# Shaping a nanobody against RsfS

Our target is the ribosomal silencing factor RsfS, from Actinomycetota.

Target sequence: MTYRGDPSDTRELALAAAAIAYEKKAEDVVLLDMRGLVDYTDFLVICTGRTPRQTKAISEEIRHRLKKDMGVTPRRVEGEKEGDWILIDALDIVVHVFTPEARDFYRLDRLWREAPLEQFAPSPA

Starting nanobody, numbered sequentially along the chain: QVQLQESGGGLVQPGGSLRLSCAASGSISSFYLAGWYRQPPGKQREWVATILTTGYTSYADSVKGRFAISRDNAKNTVYLQMNDLKPEDTAVYYCNAASPTRNSWGQGTQVTVSS

Here is the predicted structure of the unmutated complex.
């Protein structure tokens, strides 16, 4: 499914990345609204792939479809070789793909207690 | 490869204070996060505090209000100010700095809180 949100709308961009992750069977997909809390990005998208192979697959799909469907090329991708923590920096959003152990260790989705957190669930309609 | 070295541990009475330092051999600001963990005697290592490259800080509930993490990018050093120390704070304290491609640990420094 191609997400057709406006890439200049940073929430729509974050939702697109979350939807791609969900389609690739990522677990516990969340968005954190960072606007007003930090100045380096508007949204974080955090999700889990059960193995490094799955995190790599999720990352590759997100990068591919953001470029193909929304014209967004990430500025920086880190950690794809190891796969326990992959960071996709697309400026207005940052995506973190963790294995379960790495997610529990770094606790990124729990660090920003003031950030509104939204569990991703695809819209039925 | 960035090397991390903790210092500032020691023996202190309950209610006392210590300041731990974590000196990096290279740029600490190039890591996404830095933090402190501790391993109490006979227990698993547990998270204490994190500071992000953006300056945002977060703490374990057991230390919130008593401990403060900070960093000095010019000195490539991360600090943990520990106040109102309690016997349950006794542990080896480890500094960590991490990004998706790098994960460095210090050797640890012993903190003992005992009357």
């Amino acid at each position: 499914m191609t997400y057709r949100g406006d890439p200049s709308d940073t929430r729509e961009l974050a939702l697109a990345a979350a939807a791609i992750a969900y389609e690739k069977k990522a677990e516990d997909v969340v968005l954190l609204d960072m606007r007003g809390l930090v100045d380096y990005t508007d949204f974080l998208v955090i999700c889990t792939g059960r193995t490094p192979r799955q995190t790599k697959a999720i990352s590759e799909e997100i990068r591919h479809r953001l470029k193909k469907d929304m014209g967004v090329t990430p500025r920086r991708v880190e950690g794809e070789k190891e796969g326990d923590w992959i960071l996709i920096d697309a400026l207005d959003i940052v995506v973190h793909v963790f294995t379960p152990e790495a997610r529990d260790f770094y606790r990124l989705d729990r660090l920003w207690r003031e950030a509104p957190l939204e569990q991703f669930a695809p819209s039925p309609a | 490869q960035v090397q991390l070295q903790e210092s500032g541990g020691g023996l202190v009475q309950p209610g006392g204070s210590l300041r731990l330092s974590c000196a990096a051999s290279g740029s600490i600001s190039s890591f996404y996060l830095a933090g402190w963990y501790r391993q109490p005697p006979g227990k698993q290592r547990e998270w204490v505090a994190t500071i992000l490259t953006t300056g945002y800080t977060s703490y374990a509930d057991s230390v919130k209000g008593r401990f403060a993490i900070s960093r000095d990018n010019a000195k490539n050093t991360v600090y943990l100010q520990m106040n109102d120390l309690k016997p349950e704070d006794t542990a080896v304290y480890y500094c960590n700095a991490a990004s998706p491609t790098r994960n460095s640990w210090g050797q640890g420094t012993q903190v003992t809180v005992s009357s």

Every structure and outcome here is computed rather than measured, so real binding may differ.

## The CDR2 and CDR3 loops

We begin with T54S in the binder's CDR2, where threonine rests against the target's Y40. As a result of this mutation, predicted affinity is neither gained nor lost. Serine still reaches Y40, so threonine's methyl group seems dispensable. We keep the starting design.

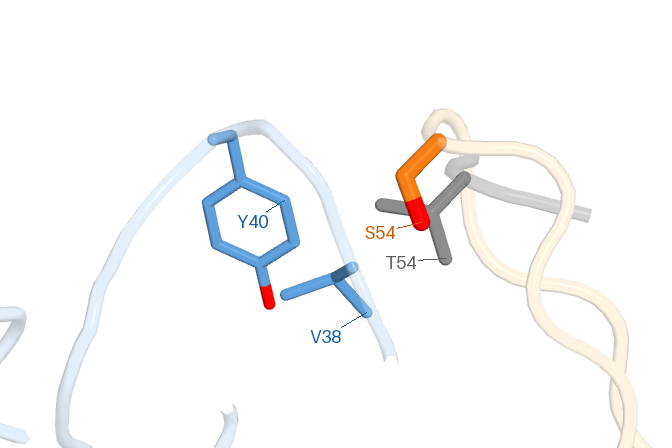
T54S beside target V38 and Y40, with the old side chain gray, the new one orange and target residues blue. The close-ups each come from a single predicted structure, whose polar contacts are dashed; the text counts only contacts that most of the models share.

Over in CDR3, P100R replaces a proline nestled against target E78, W85 and L87. This variant is predicted to be strongly affinity-lowering. No reliable binding pose emerges, so we can only infer that a long, charged arginine suits this largely nonpolar spot less than a compact, rigid ring. Proline stays.

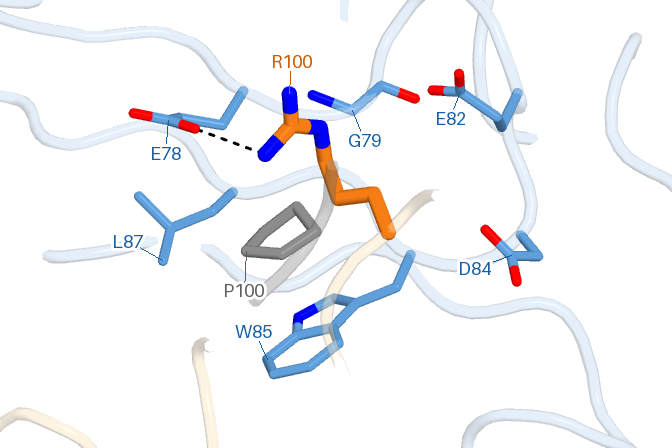
P100R with target E78, W85 and L87.

Now consider Y56K/S58D/T101S. In CDR2, Y56 lies against target L111 and W112 and hydrogen-bonds to the L111 backbone, while S58 touches L111. In CDR3, T101 grazes target G79. In the presence of these mutations, modelled binding appears greatly enhanced, and this becomes the best design so far.

K56 keeps the backbone bond and the W112 contact, adding a salt bridge to target E114. D58 stays against L111 and pairs with target R110 and R113, while S101 only brushes G79 and E82. Target R110 also gains a contact with binder W47 and a hydrogen bond to the backbone of binder Y59. Complementary charge is the likely explanation, though this design alone cannot apportion the credit.

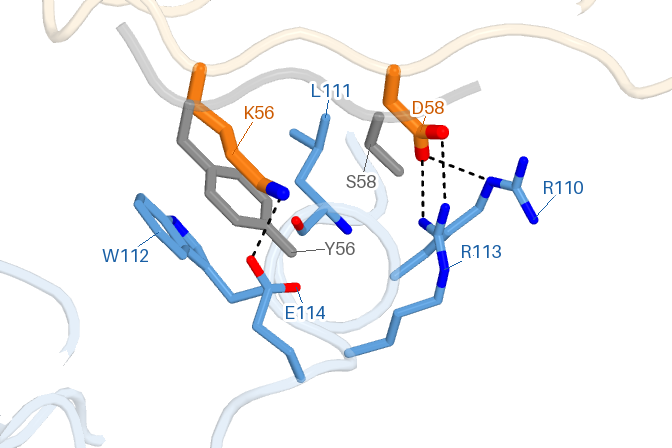
Y56K/S58D alongside target R110, L111, W112, R113 and E114.

## Around CDR1 and CDR2

From that new base, A34M changes a CDR1 alanine with no lasting target contact. Expected affinity stays about where it was. Methionine makes no lasting contact either, which probably explains the indifference, and we leave it behind.

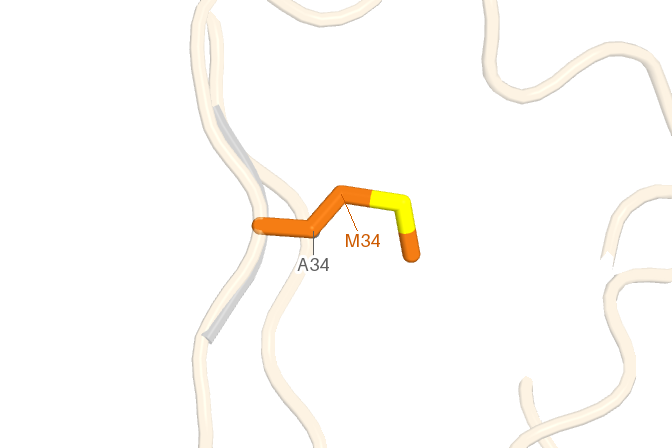
A34M, with no target residue close enough to be drawn.

D58S restores the original serine in place of the aspartate paired with target R110 and R113. The prediction classes it as strongly affinity-lowering. Serine still touches target L111, but the salt bridges are gone. Here we have position 58 in isolation, and its negative charge seems to matter greatly, so we keep D58.

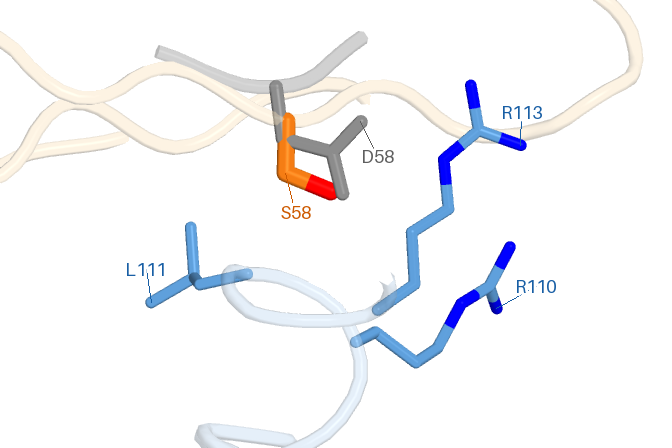
D58S with target R110, L111 and R113.

Next door, Y59G removes the ring from a residue whose backbone hydrogen-bonds to target R110. With glycine present, predicted binding appears unaffected. The bond survives, presumably because it needs no particular side chain. We stay with tyrosine.

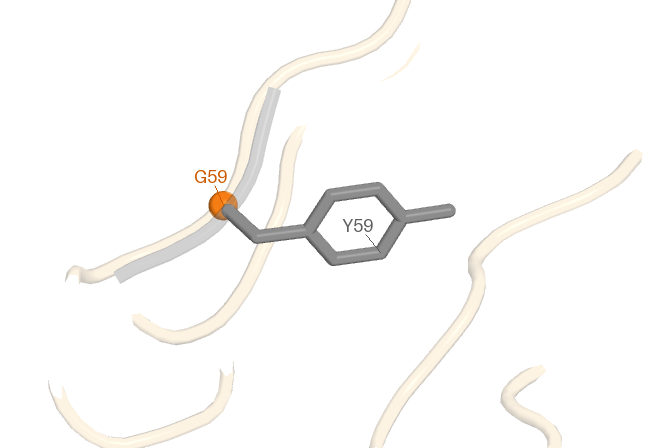
Y59G, with no target residue within drawing range.

We return to T54S, now on the best design so far, where threonine still leans on target Y40. The mutation brings no real gain or loss in computed affinity. This time serine merely skims target W112, which suggests that threonine's contact with Y40 contributes little. We do not carry serine forward.

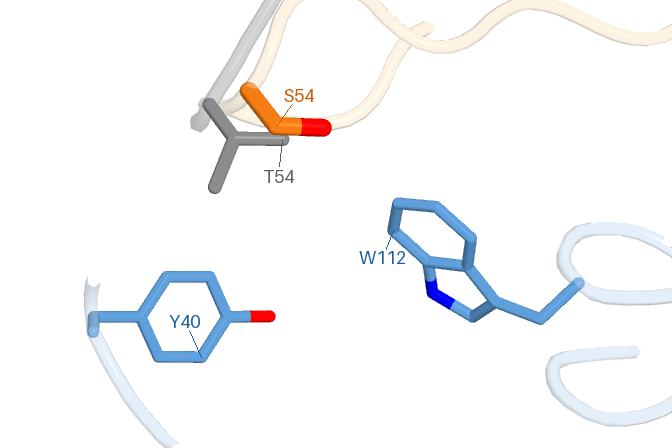
T54S near target Y40 and W112.

Y32M/D58S/N103S reaches into all three loops. In CDR1, Y32 lies against target W85, L87, H96 and L108. D58 pairs with the target's arginines, and N103 in CDR3 hydrogen-bonds to target Y106. This variant is predicted to lower affinity sharply, and we discard it.

M32 loses L108, S58 loses the salt bridges, and S103 hardly reaches Y106. Binder L33 gains a contact with target W85, and framework Y37 a hydrogen bond to the backbone of target F105, apparently without compensating. Since D58S is so costly alone, we cannot judge the other two mutations.

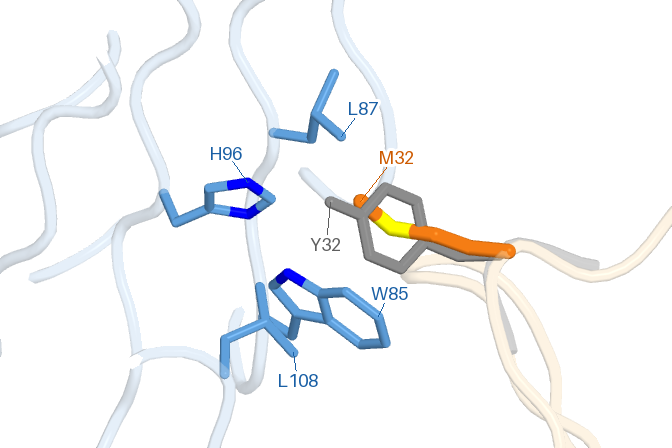
Y32M among target W85, L87, H96 and L108.

D58Y puts an aromatic ring where aspartate meets target R110, L111 and R113. In its presence, modelled binding appears greatly diminished. Tyrosine keeps only L111. Binder W47 shifts from R110 to L111, while binder L52 loses L111 and K56 loses W112. The ring probably unsettles its neighbours as well as removing the charge, so aspartate remains.

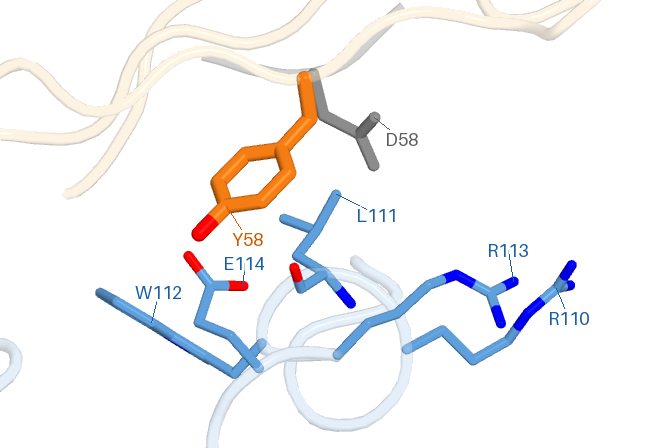
D58Y beside the target stretch from R110 to E114.

## CDR3 and the target's strands

S99H enlarges a CDR3 serine that only grazes target E78 and W85. As a result, predicted affinity is essentially unchanged. Histidine settles against E78 and hydrogen-bonds to it, and binder S101 gains a hydrogen bond to target E82. The contacts do not explain why no benefit follows. We keep S99.

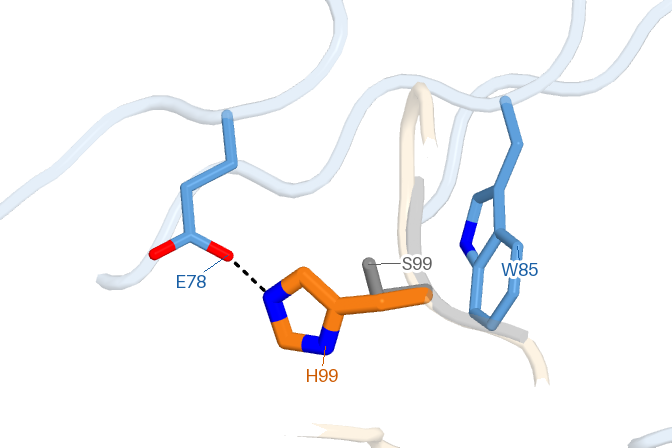
S99H with target E78 and W85.

Now we try P100R on the best design so far, where proline again sits against target E78, W85 and L87. The variant is computed to be strongly affinity-lowering and is dropped. Again there is no trustworthy pose, suggesting that a nearby glutamate cannot make up for losing proline's shape.

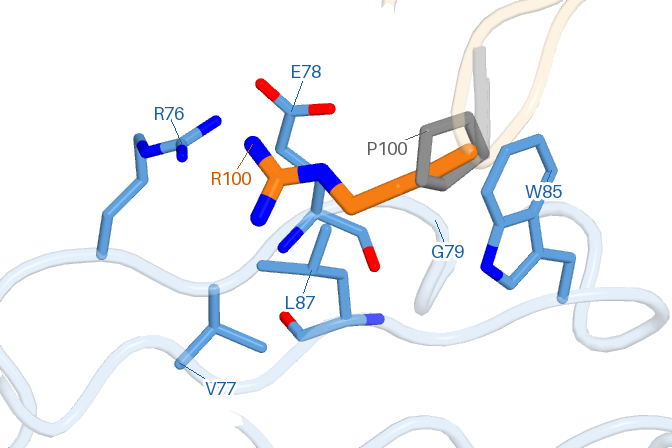
P100R laid onto the earlier design's pose, near target R76, E78, W85 and L87.

## CDR2 and its partners on the target

T54V swaps a hydroxyl for a methyl on the threonine touching target Y40. With valine in place, predicted binding appears enhanced, and this becomes the best design so far. Valine contacts both Y40 and target W112. A fully nonpolar side chain probably suits these aromatic rings better than threonine or serine, which both bring a hydroxyl.

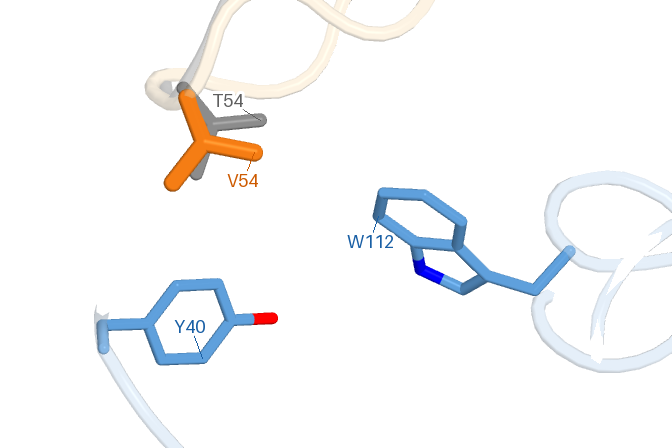
T54V with target Y40 and W112.

On that background, D58I puts a branched hydrocarbon where aspartate touches target R110 and L111 and forms salt bridges with R110 and R113. As a result, much predicted affinity is lost. Isoleucine holds only L111, and binder W47 and Y59 both let go of R110. Serine, tyrosine and isoleucine differ widely, so their shared lack of charge is the likely problem. D58 stays.

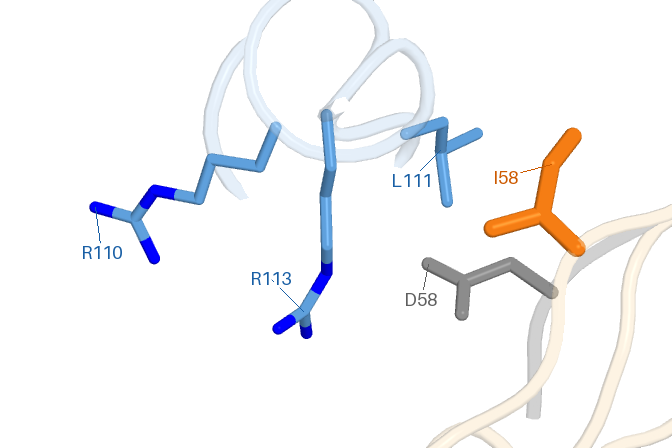
D58I facing target R110, L111 and R113.

## The CDR1 and CDR3 side of the interface

Take Y32W/L33F/S101I. Binder Y32 touches target W85, L87, H96 and L108, here also hydrogen-bonding to H96. L33 rests on target Y106, and S101 skims E78, G79 and E82. The prediction marks this variant as strongly affinity-lowering, so we set it aside.

W32 reaches target Y40 but gives up L108 and the hydrogen bond. F33 keeps Y106, I101 meets E78, and binder N103 loses its bond to Y106. The larger side chains may fit less neatly, but we cannot single one out.

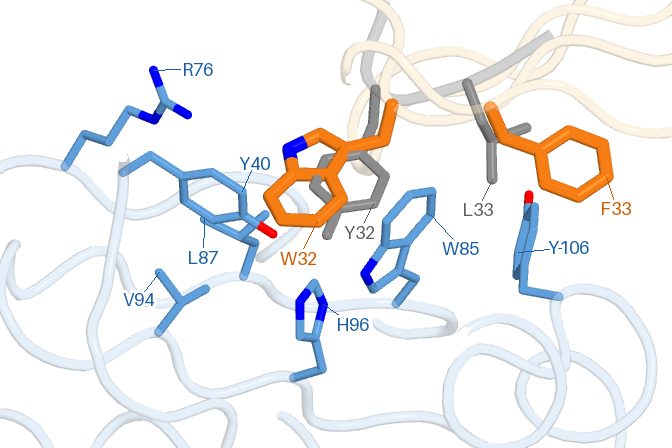
Y32W/L33F among target Y40, W85, L87, H96 and Y106.

Y32W/L33T/D58K changes the same CDR1 pair, which covers the target's W85 patch and Y106, along with the aspartate paired with R110 and R113. With these mutations, computed binding appears greatly diminished, and none is kept. There is no dependable pose to inspect. Repulsion between lysine and the target's arginines is plausible, though CDR1 may contribute too.

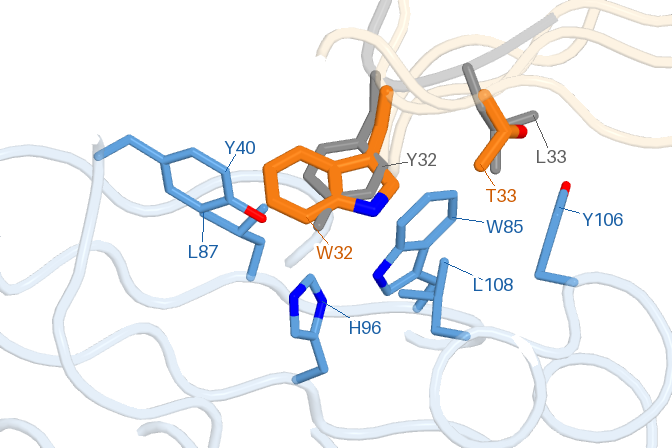
Y32W/L33T with target W85, L87, H96, Y106 and L108.

Y32R/A98L/S101F replaces the tyrosine on that patch, a CDR3 alanine against target Y106, and the serine near target E78. Expected affinity falls steeply as a result, and we discard the design. Its placement is too uncertain for us to read contacts. A charge on a largely nonpolar surface could be responsible, as could crowding in CDR3.

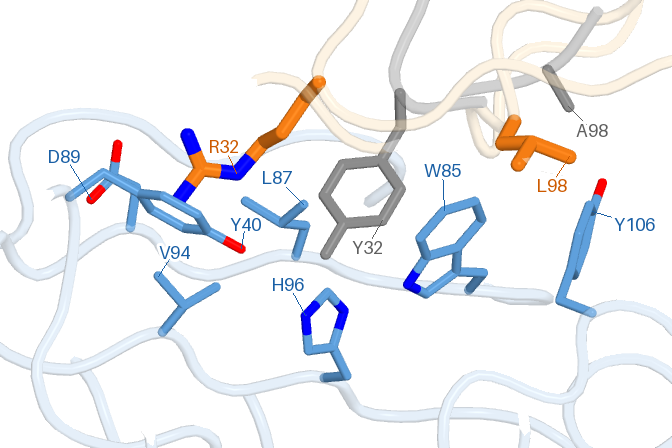
Y32R/A98L near target W85, L87, H96 and Y106.

N103K puts a longer, positive side chain where asparagine hydrogen-bonds to target Y106. This variant is predicted to be affinity-enhancing and becomes the best design so far. Lysine trades that bond for a salt bridge with target D84. Binder S99 and the S101 backbone now hydrogen-bond to target E78, with S101 also resting against it, although binder W47 loses target R107. The new charge pair may help seat the whole loop.

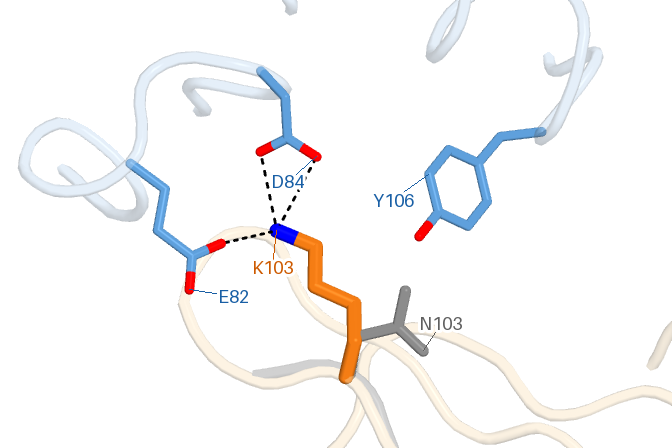
N103K with target E82, D84 and Y106.

K103H exchanges the lysine paired with target D84 for a ring. In its presence, modelled binding appears diminished. Histidine only brushes target Y106, and binder S99 and S101 lose their hold on E78. Being shorter and mostly uncharged, it probably cannot stand in for lysine, which we retain.

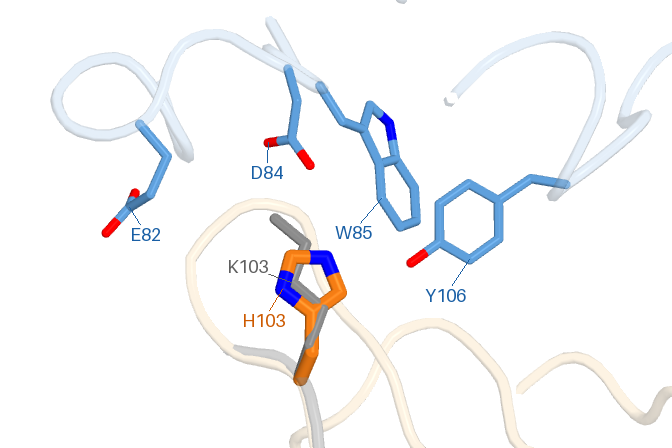
K103H beside target E82, D84, W85 and Y106.

K103P replaces that same partner of target D84 with proline. The result is a large loss of predicted affinity, so lysine stays. Proline scarcely reaches target Y106, and both the salt bridge and the loop's hydrogen bonds to E78 disappear. Its constrained backbone may explain why it fares worse than histidine.

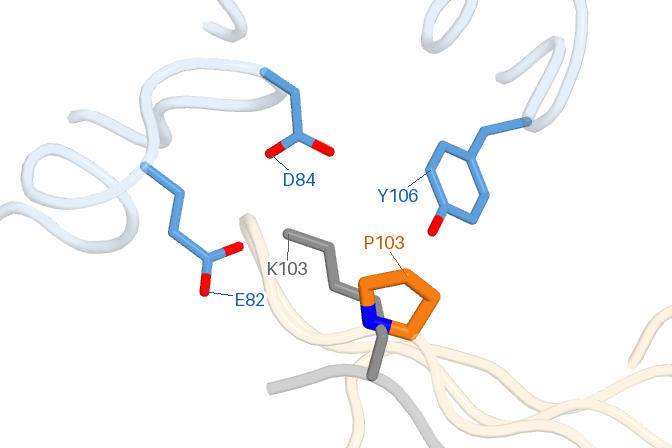
K103P near target E82, D84 and Y106.

## The whole interface

The best design overall carries T54V/Y56K/S58D/T101S/N103K. It is predicted to bind far better than the starting nanobody, with a confidently modelled interface.

Final sequence: QVQLQESGGGLVQPGGSLRLSCAASGSISSFYLAGWYRQPPGKQREWVATILTVGKTDYADSVKGRFAISRDNAKNTVYLQMNDLKPEDTAVYYCNAASPSRKSWGQGTQVTVSS

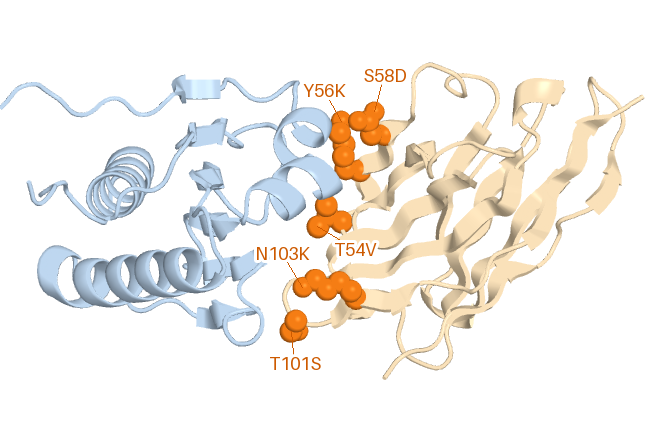
The final complex, with the target pale blue, the binder pale orange and side chains that differ from the start as orange spheres.

So what does RsfS want from a binder? The predictions favor matched charges around a nonpolar core. The clearest preference is for aspartate at binder position 58, facing target R110 and R113. They also favor lysine at 103, reaching target D84, and a small hydrophobic valine at 54, against target Y40 and W112. Binder K56 pairs with target E114 and S101 hydrogen-bonds to E78, but neither is tested alone.

In the core, the favored designs keep binder Y32 and P100 against target W85 and L87, L33 and A98 against Y106, and L52 against L111 and W112. Of these, only P100 is probed by itself. The changes tried at 34, 59 and 99 make little predicted difference. The predictions argue against removing the charge at 58 or 103, placing arginine at 100, and making several bulky substitutions across CDR1 and CDR3 at once.